# Substitutions at the interface between a minibinder and a 4Fe-4S ferredoxin

A methionine on a helix of the target, a 4Fe-4S ferredoxin, marked the middle of the binding site. Its long, flexible side chain offered a nonpolar surface around which a 93-residue minibinder could fit. Nothing was tested in the laboratory: all structures and effects on binding were computed predictions.

Target sequence: MPADTTTEKTKPEKGAKSKRRSRVHIQDERCKGCGFCIEFCPKDVLKFSPEFNAKGYHPPSVIDHDLCSGCMMCYMLCPEFAIFIERLDTDPTEQPEA

Starting binder sequence: GLLYYLLNMAGSGESRPYRHAYNMIVYMARYLLRKGKPDDASIRRLARIGKMHADSMREKAEEEGDEEAAEFFASLTEDDFYEMLEEAIDLLQ

This is the structural model for those sequences.
């Protein structure tokens, strides 16, 4: 039986990751390349991918998830419902409980 | 107005298409107001995007068996979205 070998405290690292964290999820194959999410992103988180999806469109790709404020504009505008935002409450370096 | 209809329908617990549509229009209006004074061309562009969403929301309503919502979204025009954007802009000023 492994002992509690981790040196981690149960508390998350407050100072390093006090800002709200968001992760952008893109279902590439639903995208039809309209570019609305890119045009209207207030934090310029997105750009067109150089890759084509199976339908022949360039879906968006994420420049840097840490730029995302979680505003939901891209989700609201996507006619194909191909993009959504996951809000993260904890530091990604923090291990989640089971 | 039509925006108030969306708000009322979004208040029900089984109203995801109405809630999405309402939130989308509010988000579009906030975007327009942050860009300075909204002009006709900018409102029209977002109204056209809203019309594209009407088809998607109709499909989602049909998948959920909500025939009333599906008929509502099928009836929306680009001009309806333009009017709703003007209402939202007025509310947020």
């Amino acid at each position: 039986m492994p002992a509690d070998t981790t040196t981690e405290k149960t508390k998350p690292e407050k100072g390093a990751k006090s800002k709200r964290r968001s992760r952008v999820h893109i279902q590439d194959e639903r995208c039809k390349g309209c570019g609305f999410c890119i045009e209207f992103c207030p934090k310029d988180v997105l750009k067109f991918s150089p890759e084509f999806n199976a339908k022949g469109y360039h879906p968006p790709s994420v420049i840097d998830h840490d730029l995302c404020s979680g505003c939901m504009m891209c989700y609201m505008l996507c006619p194909e419902f191909a993009i959504f935002i996951e809000r993260l409450d904890t530091d990604p370096t923090e291990q989640p409980e089971a | 107005g039509l925006l108030y209809y969306l708000l009322n329908m979004a208040g029900s617990g089984e109203s995801r298409p109405y809630r999405h549509a309402y939130n989308m229009i509010v988000y579009m209006a906030r975007y327009l107001l942050r860009k300075g004074k909204p002009d006709d061309a900018s409102i029209r562009r977002l109204a056209r995007i809203g019309k594209m969403h009407a088809d998607s929301m109709r499909e989602k309503a049909e998948e959920e068996g909500d025939e009333e919502a599906a008929e509502f979204f099928a009836s929306l025009t680009e001009d309806d979205f333009y009017e709703m954007l003007e209402e939202a802009i007025d509310l947020l000023q």

That methionine, target Met76, was surrounded by His20, Asn23, Met24 and Tyr27 of binder helix 2. Binder helix 3 ran from the target's Phe36, Glu39 and Phe40 to the loop carrying its Pro79 and Phe81. Each mutant was made from the running best, initially this starting design, and compared with it.

## H20M+H53Y+K60I

The mutant H20M+H53Y+K60I was predicted to bind far more weakly. Binder His20 had hydrogen-bonded to the backbone of target Met76, while on helix 3, His53 had bonded to the target backbone from Met76 to Cys78 and Lys60 had rested against target Phe81. Methionine cannot donate histidine's hydrogen bond, and tyrosine places its polar group farther out. Lost backbone bonds were a plausible cause, but the mutant could not be placed reliably on the target.

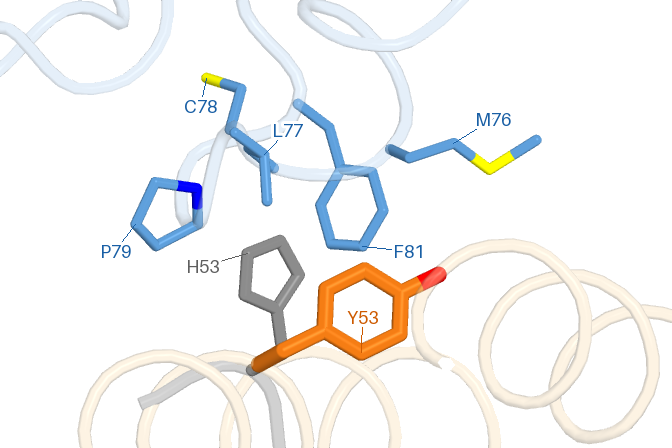
H53Y overlaid on the earlier pose, with the old side chain gray, the new one orange, and target Met76 to Pro79 and Phe81 blue. In every panel, a dashed line is a polar contact in that particular model; the description keeps to bonds found in a majority of the models.

## H20V+S56V

H20V+S56V also ranked far lower. Binder Ser56, on helix 3, had hydrogen-bonded to the backbone of target Pro79, so both substitutions removed a partner for the target's main chain. Valine has no polar side-chain group, and its branching suits helices poorly. Either property may have mattered, though no dependable complex emerged to show which.

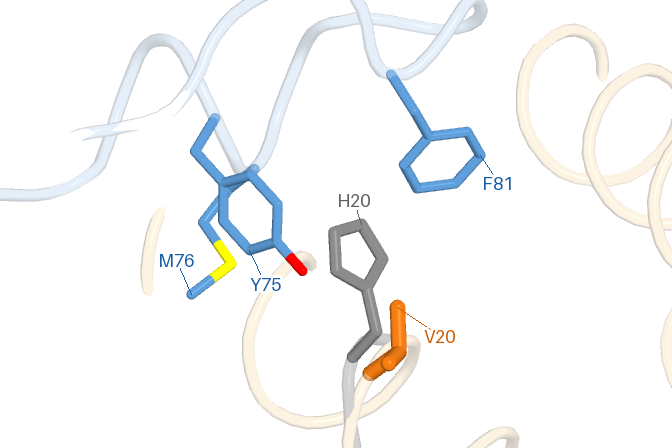
H20V superimposed on the earlier pose beside target Tyr75, Met76 and Phe81.

## L46F+R48M

L46F+R48M was predicted to improve binding and became the running best. On binder helix 3, Leu46 had touched only target Phe40, whereas Phe46 also reached Met73 and Leu77. Binder Arg48 had lacked a lasting contact, but Met48 lay against target Phe36. Fuller coverage of this hydrophobic patch probably explained the gain, although the share due to each substitution was unknown.

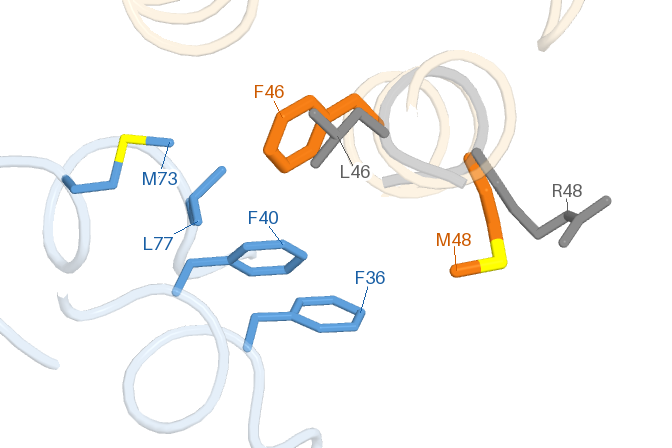
L46F+R48M with target Phe36, Phe40, Met73 and Leu77.

## R45K+F46V+I49M

Predicted binding was greatly reduced by R45K+F46V+I49M. Binder Arg45 had formed a salt bridge with target Glu39, and binder Ile49 had packed against target Phe36 and Phe40. Each substitution preserved charge or hydrophobicity, yet the binding geometry became uncertain. Shape may therefore have mattered: valine, for example, is much shorter than the ring it replaced.

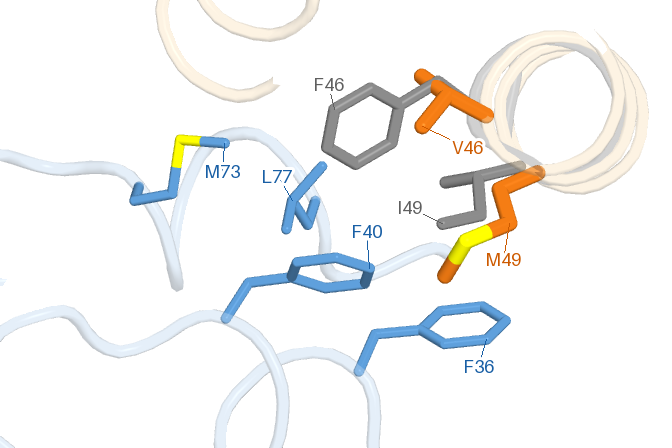
F46V and I49M laid over the earlier pose, with target Phe36, Phe40, Met73 and Leu77.

## N23R+R45Y+M57Y

N23R+R45Y+M57Y was expected to reduce affinity sharply. Binder Asn23 had touched target Met76, and binder Met57, on helix 3, had touched target Phe81. Tyrosine at position 45 removed the positive charge paired with target Glu39. That was a reasonable suspect, but without a trustworthy pose or separate substitutions, blame could not be assigned.

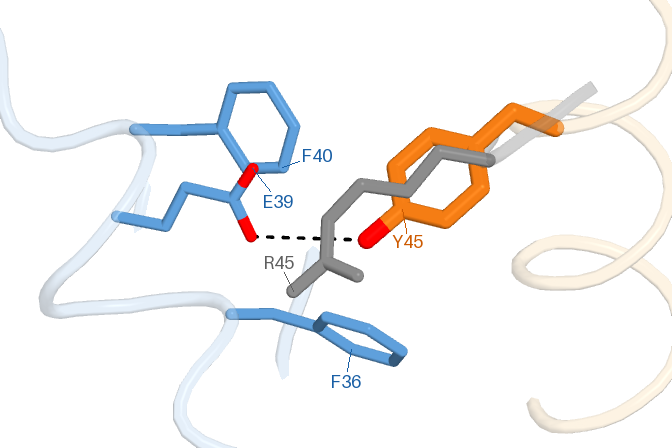
R45Y near target Phe36, Glu39 and Phe40.

## M24Y+Y27M

With M24Y+Y27M, the design ranked far lower. Binder Met24 had only grazed target Met76, while Tyr27 had spread across target Met72, Met73 and Met76. The swap kept the composition but moved the ring about one helical turn, and no convincing complex resulted. It may have uncovered the methionine cluster, crowded position 24, or both.

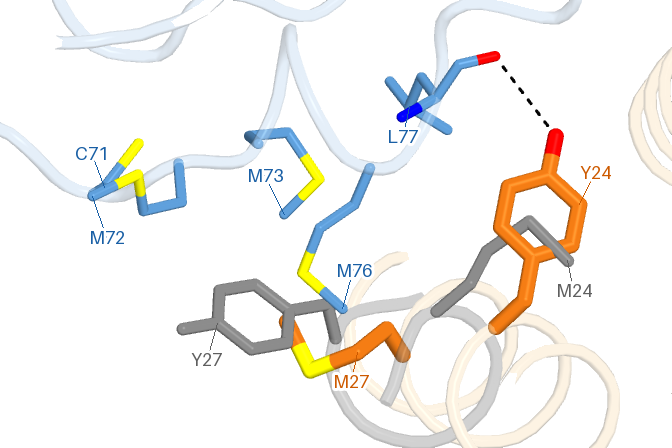
M24Y+Y27M facing target Cys71, Met72, Met73, Met76 and Leu77.

## L2P+H53V+M57Y

L2P+H53V+M57Y was predicted to impair binding. In the running best, binder His53 had hydrogen-bonded to the backbone of target Met76 and Cys78; Val53 merely packed against target Leu77. Binder Tyr57 kept the contact with target Phe81, but Lys60 lost its own. The missing hydrogen bonds offered one explanation. Position 2 made no steady target contact in either form, though proline could have disturbed helix 1.

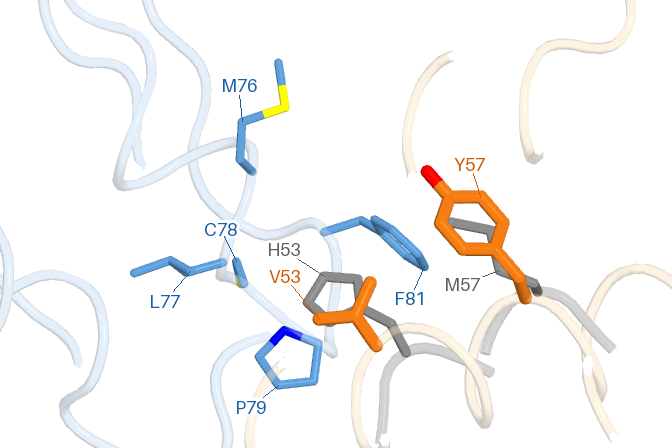
H53V and M57Y alongside target Met76 to Pro79 and Phe81.

## H53N+L85F

A large drop in predicted binding followed H53N+L85F. Binder Asn53 hydrogen-bonded to the backbone of target Leu77 and touched Pro79, replacing histidine's broader contacts, while binder Phe46 lost touch with target Leu77. Position 85, on binder helix 5, had no stable target contact before or after. A larger side chain there might have altered the binder's own packing, but the effects were not separated.

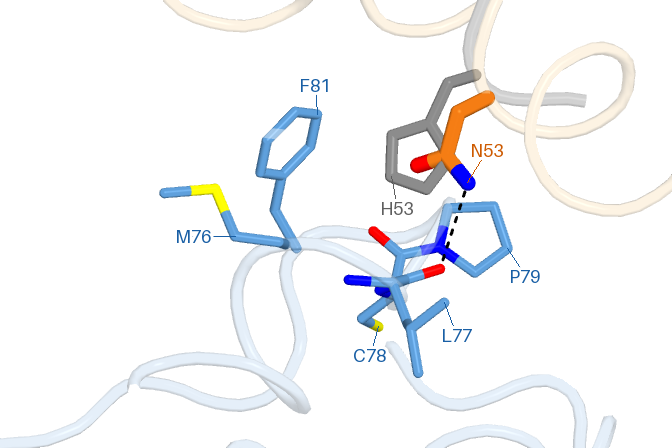
H53N beside target Met76 to Pro79 and Phe81.

## N23L+Y27F+Y31D

N23L+Y27F+Y31D was predicted to bind much more weakly, and its placement was unresolved. The first two substitutions removed polar groups beside the target's methionines. The third replaced binder Tyr31, on helix 2, which had covered target Phe40 and Met73. Aspartate is short and costly to strip of water, so it was probably a poor match for that oily surface.

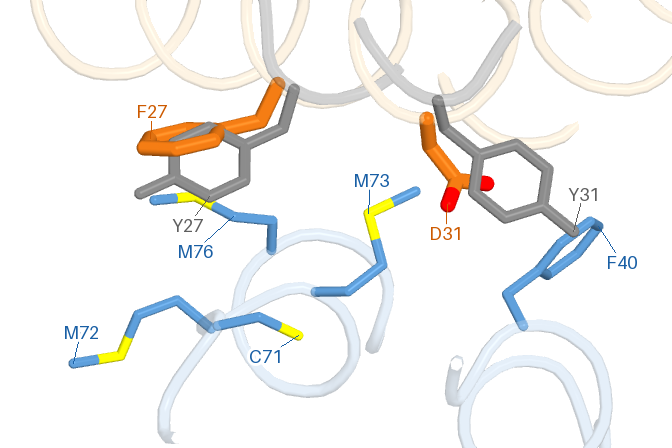
Y27F and Y31D mapped onto the earlier pose, with target Phe40, Cys71, Met72, Met73 and Met76.

## M24F+R45I

M24F+R45I ranked far lower than the running best. Isoleucine could not continue binder Arg45's salt bridge to target Glu39, and phenylalanine again added bulk at binder position 24, near target Met76. Lost charge pairing and crowding were both possible, but the modelled complex was too uncertain to distinguish them.

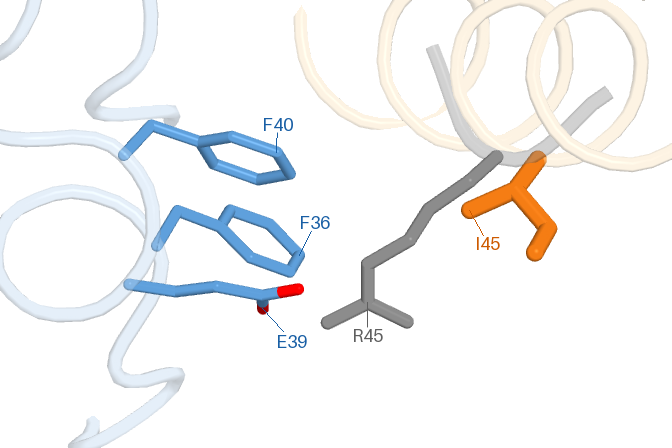
R45I set on the earlier pose near target Phe36, Glu39 and Phe40.

## N23R+P38L+H53N

N23R+P38L+H53N was expected to enhance affinity, and all three substitutions were carried forward. Binder Arg23 packed against target Met76, as asparagine had, and loop position 38 remained without a steady contact. Binder Asn53 again bonded to the backbone of target Leu77 and touched Pro79. These contacts did not explain the gain. Both N23R and H53N had appeared in much lower-ranking mutants, a reminder that a combination's result is no verdict on each member.

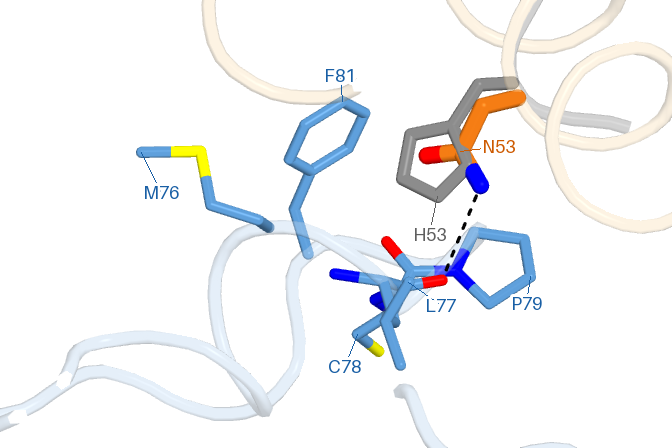
H53N in this mutant, with target Met76 to Pro79 and Phe81.

## P17F+M57Y

P17F+M57Y was predicted to bind more tightly and became the running best. Binder Pro17, on helix 2, had made no persistent contact, and Met57 had by now only brushed target Phe81. Both new rings packed against Phe81, and binder Lys60 gained packing and a salt bridge with target Glu80. Enclosing an aromatic side chain from both helices probably helped, as might the new charge pair or the removal of a helical proline.

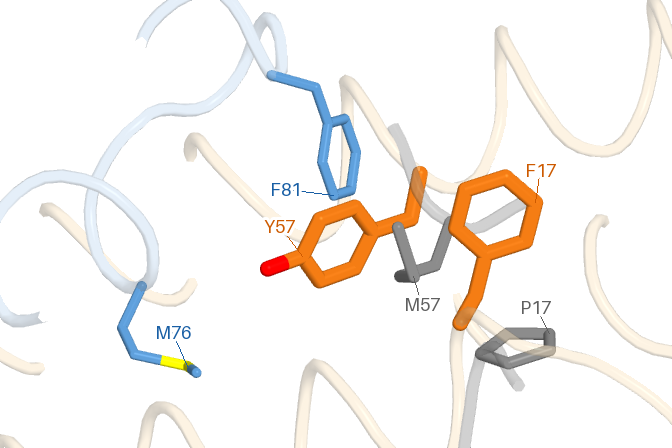
P17F+M57Y with target Met76 and Phe81.

## M28E+R45E+I49T

M28E+R45E+I49T was predicted to impair binding severely, leaving no credible bound arrangement. Binder Met28, on helix 2, had contacted target Leu77, and Ile49 had covered target Phe36 and Phe40; both positions became more polar. Binder Glu45 also put a negative charge where arginine had paired with target Glu39. Repulsion and poorer hydrophobic packing were both likely contributors.

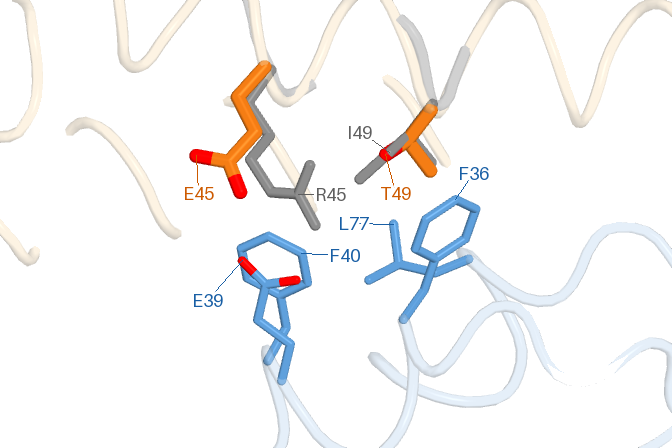
R45E and I49T overlaid on the earlier pose, with target Phe36, Glu39, Phe40 and Leu77.

## R23I+M28W

The R23I+M28W mutant ranked lower. Binder Ile23 still touched target Met76. Trp28 extended methionine's contact with target Leu77 to Met73 and Met76, and binder Ile49 also reached Leu77. However, Trp28 hydrogen-bonded to the Met76 backbone while binder His20 lost its bond there. The bulky indole may have displaced a more useful interaction, so broader contact alone was a poor guide.

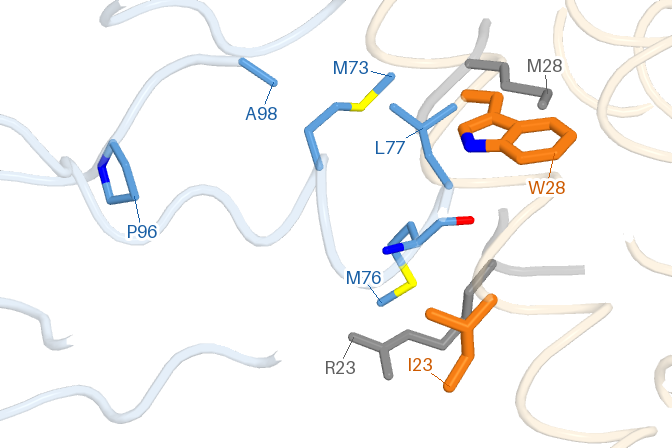
R23I+M28W with target Met73, Met76, Leu77, Pro96 and Ala98.

## H20Y+I49F+K60Y

Expected affinity fell steeply with H20Y+I49F+K60Y. Larger rings replaced binder His20 beside target Met76, Ile49 against target Phe36 and Phe40, and Lys60 opposite target Glu80. No reliable new contacts could be read. Crowding seemed plausible, along with loss of the histidine hydrogen bond and the lysine salt bridge.

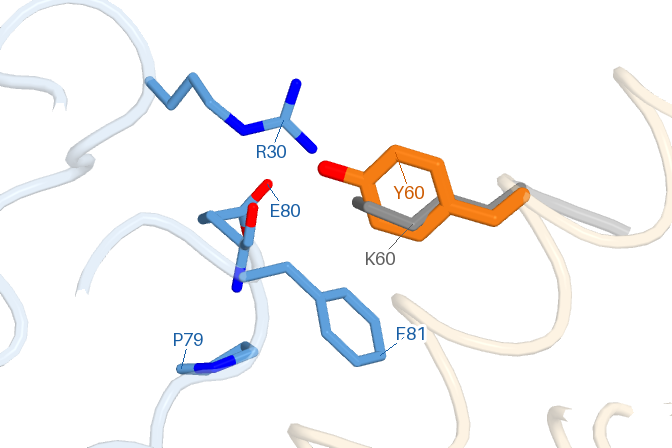
K60Y superimposed on the earlier pose near target Arg30, Pro79, Glu80 and Phe81.

## R23Y+N53R

R23Y+N53R was predicted to bind far more weakly. Binder Tyr23 kept the contact with target Met76, while Arg53 bonded to the backbone of target Tyr75 and Cys78 instead of Leu77. Binder Phe17 and His20 both lost target Phe81, His20 lost its bond to Met76, and binder Lys60 came close to the like-charged target Arg30. The long arginine may have pushed this end of the interface out of alignment.

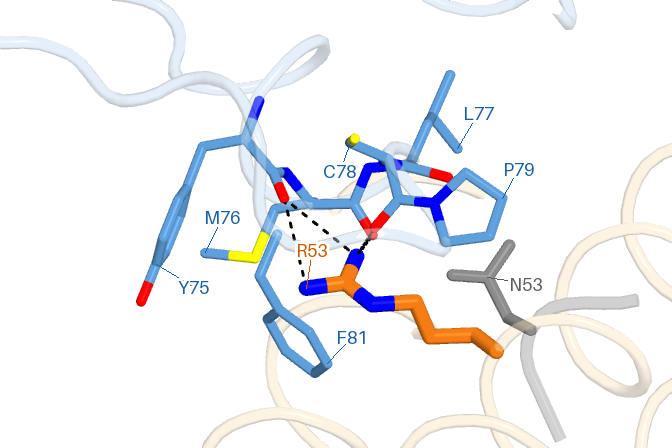
N53R beside target Tyr75 to Pro79 and Phe81.

## R45P+F46A

Predicted binding was much reduced by R45P+F46A, and no well-defined complex was found. Proline removed the charge that had paired with target Glu39 and could have distorted binder helix 3. Alanine was presumably too small to span target Phe40, Met73 and Leu77 as binder Phe46 had.

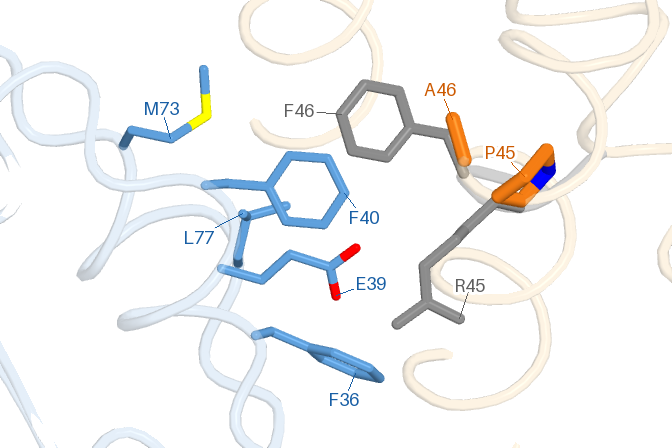
R45P+F46A with target Phe36, Glu39, Phe40, Met73 and Leu77.

## R16E+R19K

R16E+R19K left predicted binding essentially unchanged and was not adopted. On binder helix 2, Arg16 had only skimmed target Phe81, and Glu16 had no consistent partner. Position 19 had none in either form. Even a charge reversal seemed tolerable at this edge of the interface.

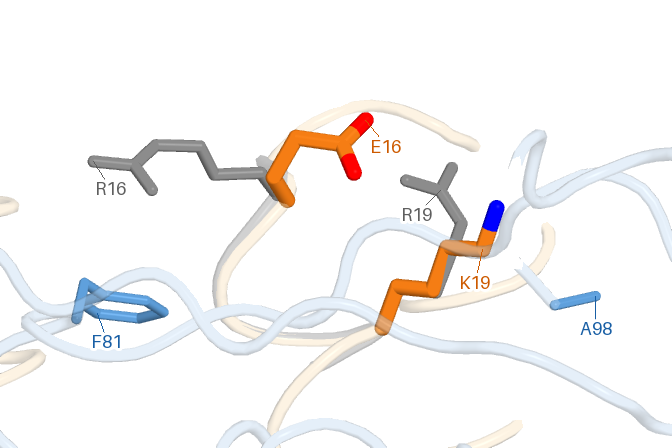
R16E+R19K with target Phe81 and Ala98.

## The final design and what the predictions favored

The overall best was the P17F+M57Y mutant, which also carried L46F+R48M and N23R+P38L+H53N. It ranked far higher than the starting design, and its interface was predicted with confidence.

Final binder sequence: GLLYYLLNMAGSGESRFYRHAYRMIVYMARYLLRKGKLDDASIRRFAMIGKMNADSYREKAEEEGDEEAAEFFASLTEDDFYEMLEEAIDLLQ

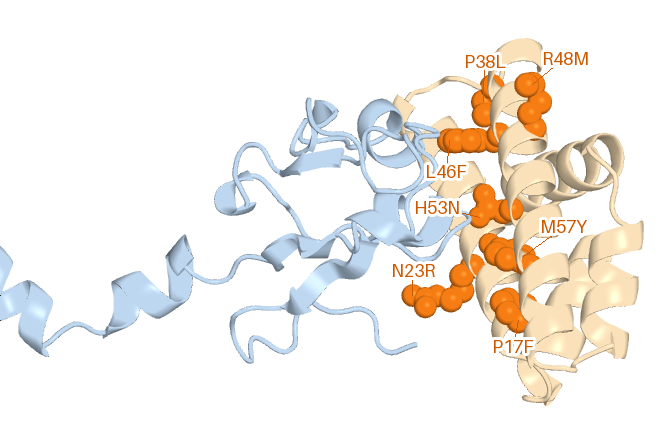
The whole final complex, with the target pale blue, the binder pale orange, and side chains that differ from the start as orange spheres.

The predictions favored close hydrophobic coverage of the target's helices. Binder Tyr27, Met28, Tyr31 and Phe46 covered the surface around target Met73, Met76 and Leu77, with Arg23 alongside Met76. Binder Ile49 lay over target Phe36 and Phe40, joined at Phe36 by Met52. At the other end, aromatic rings at binder positions 17 and 57 were favored together against target Phe81.

The favored polar residues each had a specific partner. Binder His20, Asn53 and Ser56 offered compact hydrogen-bonding groups to the backbone of target Met76, Leu77 and Pro79, respectively, while positive charges at binder positions 45 and 60 met target Glu39 and Glu80.

The predictions disfavored mutants that replaced binder His20 or Arg45, shrank Phe46, put acidic groups against the hydrophobic patch, or added bulk at positions 24, 28, 49 or 53. Because every mutant combined substitutions, these preferences for individual positions remained inferences.